# Editing a nanobody against bacterial RidA

The starting design was a nanobody modelled against surface loops of the bacterial enamine deaminase RidA, with all three complementarity-determining regions (CDRs) making contact.

Target sequence: MGDVRRELSNPPGVHPPQAHYSHVARAGQTLYISGQLAMDASGAVVGVGDARAQARQCYANLTAILAHYGGRLGHLVKTTTYITHWAYRPLVAAARDELFPAPPYPANTLVVVQGLAEPQFLVEIEGIAVLD

Starting nanobody: QVQLVETGGGLVQPGGSLRLSCAASGFDFEAFFMGWARQVPGKGLEWVSYIFSPTSIYYQSSVKGRFTISRDNAKSTVYLQMNSLKPEDTAVYYCARRRFFFFGFTADRGNGYWGQGTQVTVSS

Co-folded model of the target and the binder:
Amino acid sequence: MGDVRRELSNPPGVHPPQAHYSHVARAGQTLYISGQLAMDASGAVVGVGDARAQARQCYANLTAILAHYGGRLGHLVKTTTYITHWAYRPLVAAARDELFPAPPYPANTLVVVQGLAEPQFLVEIEGIAVLD
Amino acid sequence: QVQLVETGGGLVQPGGSLRLSCAASGFDFEAFFMGWARQVPGKGLEWVSYIFSPTSIYYQSSVKGRFTISRDNAKSTVYLQMNSLKPEDTAVYYCARRRFFFFGFTADRGNGYWGQGTQVTVSS
């Protein structure tokens, strides 16, 4: 195994970072991906009041990020899922069922938090991926 | 094509008021944070205020209590009511579709957009 290089980047095809952080830190074949909010590449807030739509957008952002590195959602090994209300749990689960229809599934943490970066965001999803 | 057109600038005495307007077109206006930034002589570009909804409104500390941002989604227009103007508020004011470092705006050739700006001059 060769030396591990550390690279911080903001792949195209997603909105720019919303603060002083990078979307991705790559170390070898491992990607550490910042929490994705329900914003599309143009900067539009997606799915106001709709946690399922927001979860889909979070995964669409993860998909676009992974594609930049030649990866796909199947390369996710861990997700952490933040929601702002218990009522959103089944809605996020429905979005995940669409995207991970068969095992094996990435590891996951789901937690209810008091709030995200803005009140209109109901879901945030961060991930760790291991590329082939 | 995304367009942002600012109006309402001008010359005003200290303590006066101005109302800026920004007419937006070419995008789904209500899906975006909209706001104002200003180019202050000698200080560079700084954010002023932005809004998504009545419960998501932010002001830079130097204007809080004096400036009021609002938007009319039916008219695709964002407003900045500027009261109690000071000479330090002299700047070119830009309407912006939000692309930012935390609580700021960045002009980004790909995903951000700025208007042409409107001059506000506060002087005796």

In CDR1, A31 and F32 lay along target residues S42 to V45, while F33 reached target E118. CDR2 also engaged E118, through S56 and Y58, and set F52 against target valines. In CDR3, R99 and F100 rested on target P16 and Q18. Numbering is sequential along each chain, not an antibody scheme.

All structures and outcomes here are computed predictions, untested by experiment. Each step edited the parent, meaning the best design so far.

## Step 1: S56H and F100T

S56 hydrogen-bonded to target E118, and F100 leaned on target Q18. The variant scored below the parent and was dropped. It had no reliable pose, and neither edit could be singled out.

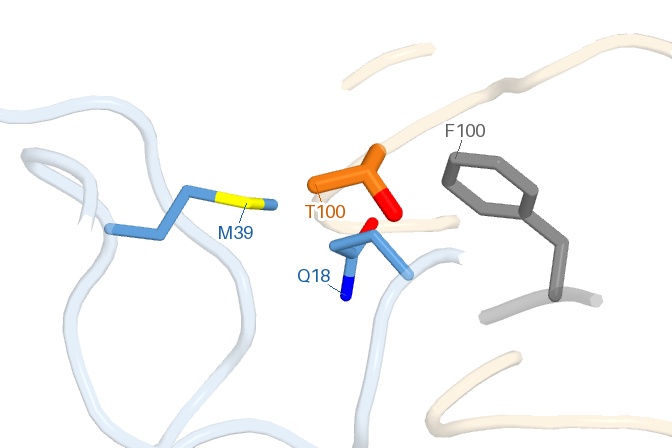
F100T overlaid on the parent's pose near target Q18 and M39, with the old side chain gray, the new orange and target residues blue. Here and below, any dashes link polar atoms that lie close in one sampled model; the text follows the consensus of the predictions, so the two can differ.

## Step 2: A31D and F100H

A31 shared a backbone hydrogen bond with target V45, while F100 touched target Q18. Predicted binding was weaker. The variant could not be placed with confidence, leaving the cause open.

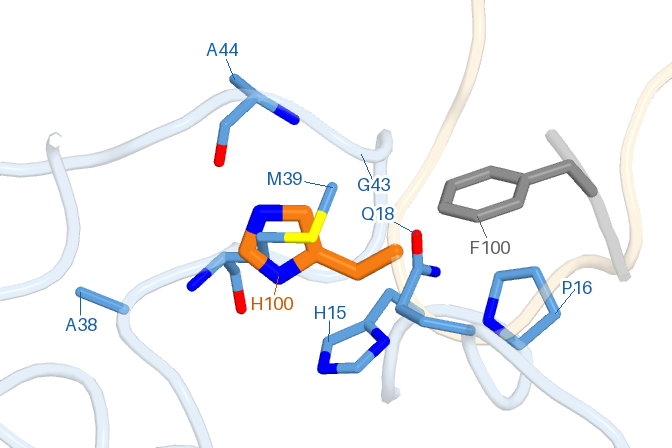
F100H overlaid on the parent's pose near target P16, Q18 and M39.

## Step 3: F33Y and Y58R

F33 lay against target V45 and E118, and Y58 hydrogen-bonded to that glutamate. The pair outperformed the parent in silico and was kept. Y33 contacted target M39 and hydrogen-bonded to E118 and Q120, while binder R58 formed a salt bridge with E118. A hydroxyl and a positive charge both suit a carboxylate, so either may have helped.

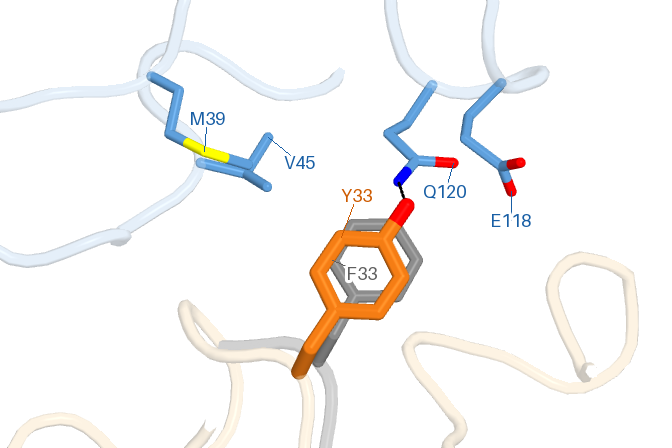
F33Y among target M39, V45, E118 and Q120.

## Step 4: S56I

The hydroxyl of S56 bonded to target E118. With isoleucine, predicted binding was far weaker, and no dependable pose emerged. A bulkier, nonpolar side chain probably suited this charged neighbour poorly.

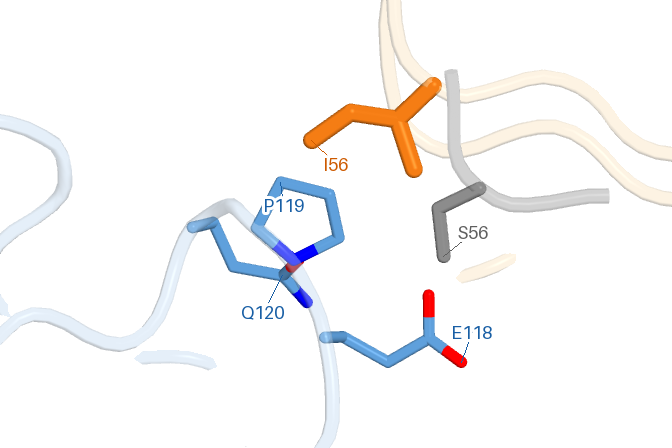
S56I beside target E118, P119 and Q120.

## Step 5: R99N and F102G

In CDR3, R99 rested on target P16, and F102 grazed target Q18, A19 and H20. This variant scored far below the parent. Its placement was too uncertain for contacts to explain why.

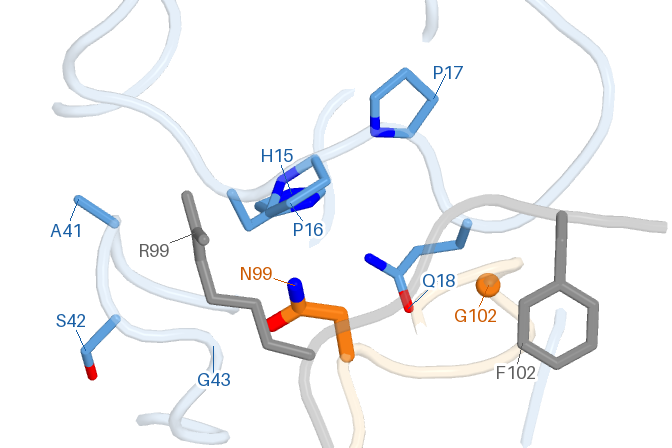
R99N and F102G near target P16, Q18 and G43.

## Step 6: F100W

F100 by now only brushed target P16, P17 and Q18. Predicted binding was essentially unchanged, so the parent stayed. W100 packed against target P16, but the larger ring apparently added little.

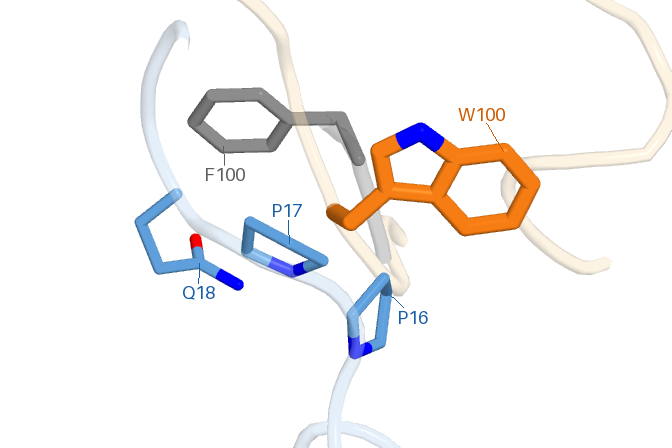
F100W beside target P16, P17 and Q18.

## Step 7: Y33V

Y33 touched target M39 and bonded to E118 and Q120. Valine underperformed in silico and gave no trustworthy pose. Short and lacking a hydroxyl, it probably could not replace those interactions.

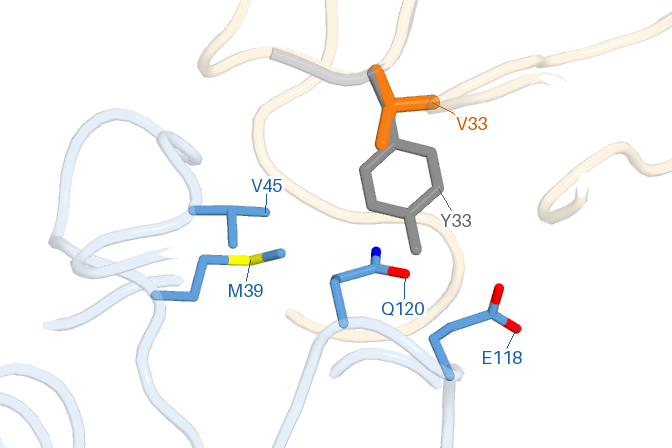
Y33V overlaid on the parent's pose near target M39, E118 and Q120.

## Step 8: T55E

T55, in CDR2, made only glancing contact with target P119. The edit scored above the parent and was carried forward. E55 remained just as peripheral, although binder R99 gained a backbone hydrogen bond to target Q18. The local contacts did not explain the improvement.

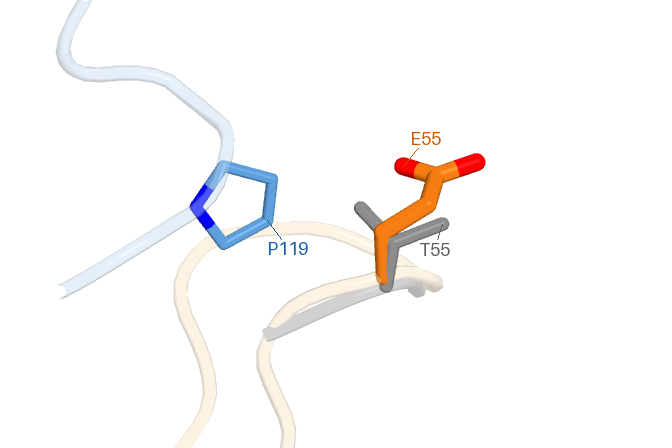
T55E beside target P119.

## Step 9: F101S and F102Y

F101, in CDR3, nestled among target Q18, L37, M39, A117, E118 and F121, with a backbone hydrogen bond to Q18. F102 lay on target Q18 and A19. Predicted binding weakened. Y102 kept its packing and added a backbone bond, but S101 scarcely reached target Q18, and binder Y33 and R99 lost hydrogen bonds. Vacating the largely hydrophobic patch was the likelier cause.

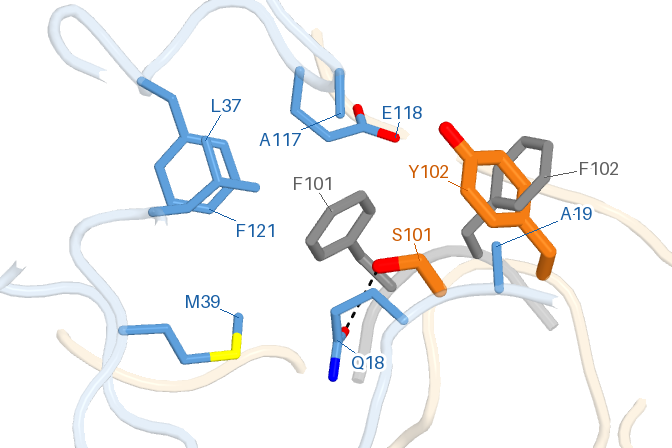
F101S and F102Y with target Q18, L37, M39 and F121.

## Step 10: R97N and R99H

In CDR3, R97 skimmed target S42, while R99 packed against target P16 and G43 and hydrogen-bonded to Q18 and A41. The variant fell far below the parent. N97 had no steady contact and H99 only faint ones. Binder Y50 gained a bond to target E118, but binder Y33 and F101 lost hydrogen bonds, suggesting a disturbance beyond the edited sites.

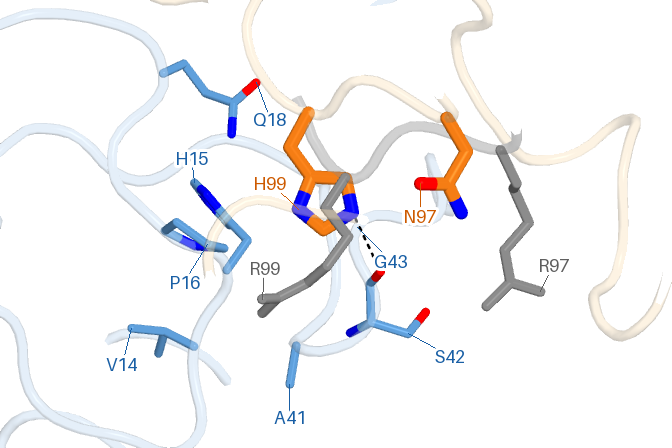
R97N and R99H near target P16, Q18, A41 and S42.

## Step 11: R99N and F100G

R99 still spanned target P16, Q18, A41 and G43, and F100 leaned on target P16. Predicted binding was stronger, making this the new parent. N99 retained the P16 packing and Q18 backbone bond, while G100 hardly touched the target. Glycine may have let the loop settle better, though neither edit was tested alone.

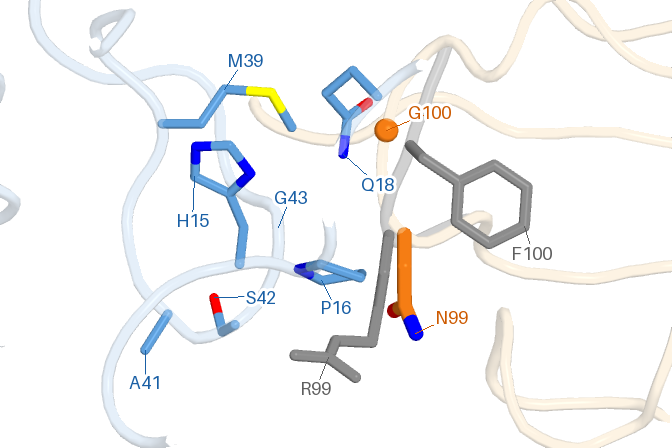
R99N and F100G near target P16, Q18, M39 and G43.

## Step 12: F102G and F105G

F102 covered target Q18 and A19, whereas F105, also in CDR3, had no lasting contact. The variant outperformed the parent in silico and replaced it. G102 made a backbone hydrogen bond to target Q18, G105 stayed clear, and binder F103 now packed against target Q18, A19 and H20. Added flexibility plausibly brought that ring into reach. R99N and F102G had fared badly together in step 5, so their value apparently depended on the surrounding sequence.

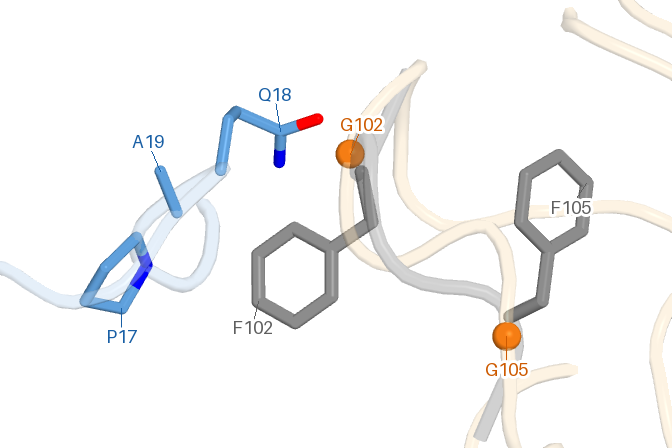
F102G and F105G with target P17, Q18 and A19.

## Step 13: A31N and G100F

A31 held its backbone bond to target V45, and G100 lightly touched target Q18, M39 and G43. The pair scored below the parent. N31 kept the bond, F100 merely grazed target Q18, and Y33 gained packing on target M39. However, binder G102 lost its hydrogen bond and F103 much of its packing, perhaps because this loop shape needed glycine at position 100.

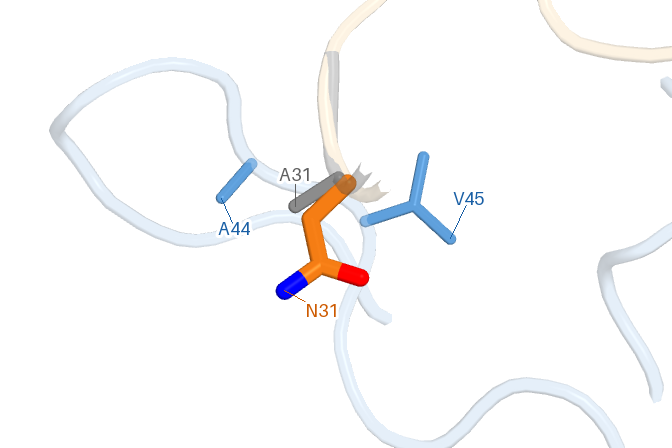
A31N beside target A44 and V45.

## Step 14: F52I and G100R

F52 sat against target V45, V48 and Q120, while G100 made only marginal contact. Predicted binding was much weaker, with no reliable pose. Losing the aromatic face, the glycine's flexibility or both could have been responsible.

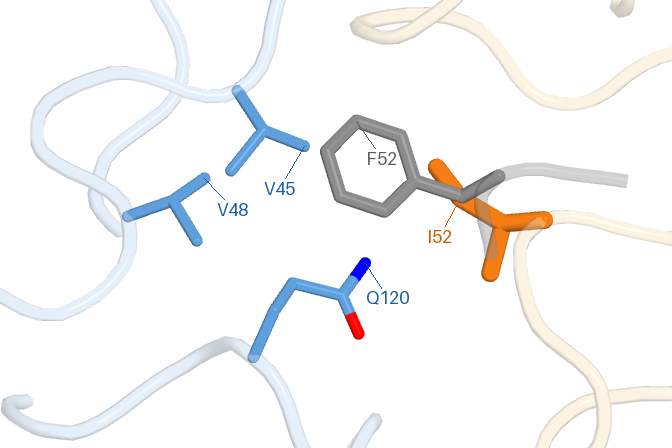
F52I beside target V45, V48 and Q120.

## Step 15: F32L and F52T

F32 lay across target S42, G43 and A44, and F52 against target V45, V48 and Q120. The variant underperformed heavily in silico and could not be placed confidently. Flat rings may cover these loops better than smaller side chains, although neither edit was isolated.

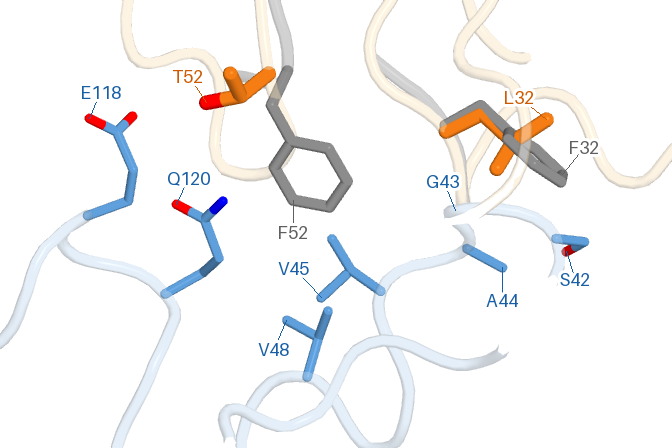
F32L and F52T overlaid on the parent's pose near target G43, V45, V48 and Q120.

## The final design: F33Y, T55E, Y58R, R99N, F100G, F102G and F105G

The best design came from step 12. It scored far above the start, and its interface was confidently predicted.

Final nanobody: QVQLVETGGGLVQPGGSLRLSCAASGFDFEAFYMGWARQVPGKGLEWVSYIFSPESIRYQSSVKGRFTISRDNAKSTVYLQMNSLKPEDTAVYYCARRNGFGFGGTADRGNGYWGQGTQVTVSS

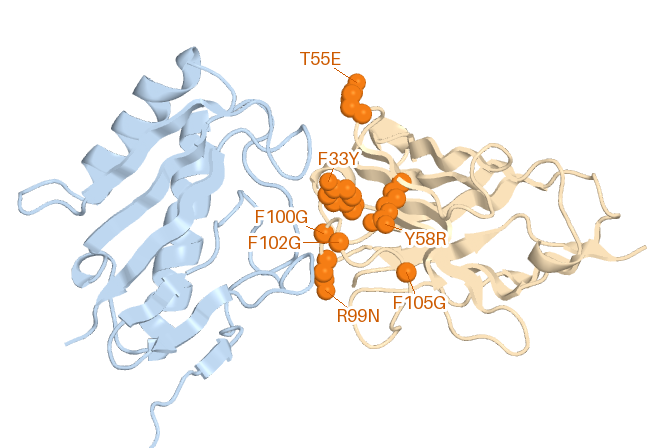
The final complex, with the target pale blue, the binder pale orange and side chains changed from the start as orange spheres.

The predictions favor hydrogen-bond donors around target E118, notably tyrosine at binder position 33 and serine at 56. Binder R58 and E55 came with gains, though neither was a main final contact. Aromatic rings are favored for packing: F32 and F52 on the target's S42 to V48 loop, F101 against target L37, M39 and F121, and F103 over target Q18 to H20.

Backbone hydrogen bonds complete the modelled interface, from binder A31 to target V45 and from binder N99, F101 and G102 to target Q18, apparently helped by glycines at 100 and 102. The predictions argue against aliphatic residues at 33 or 56 and, less directly because those edits came in pairs, against shrinking the rings at 32, 52 and 101 or restoring bulk at 100.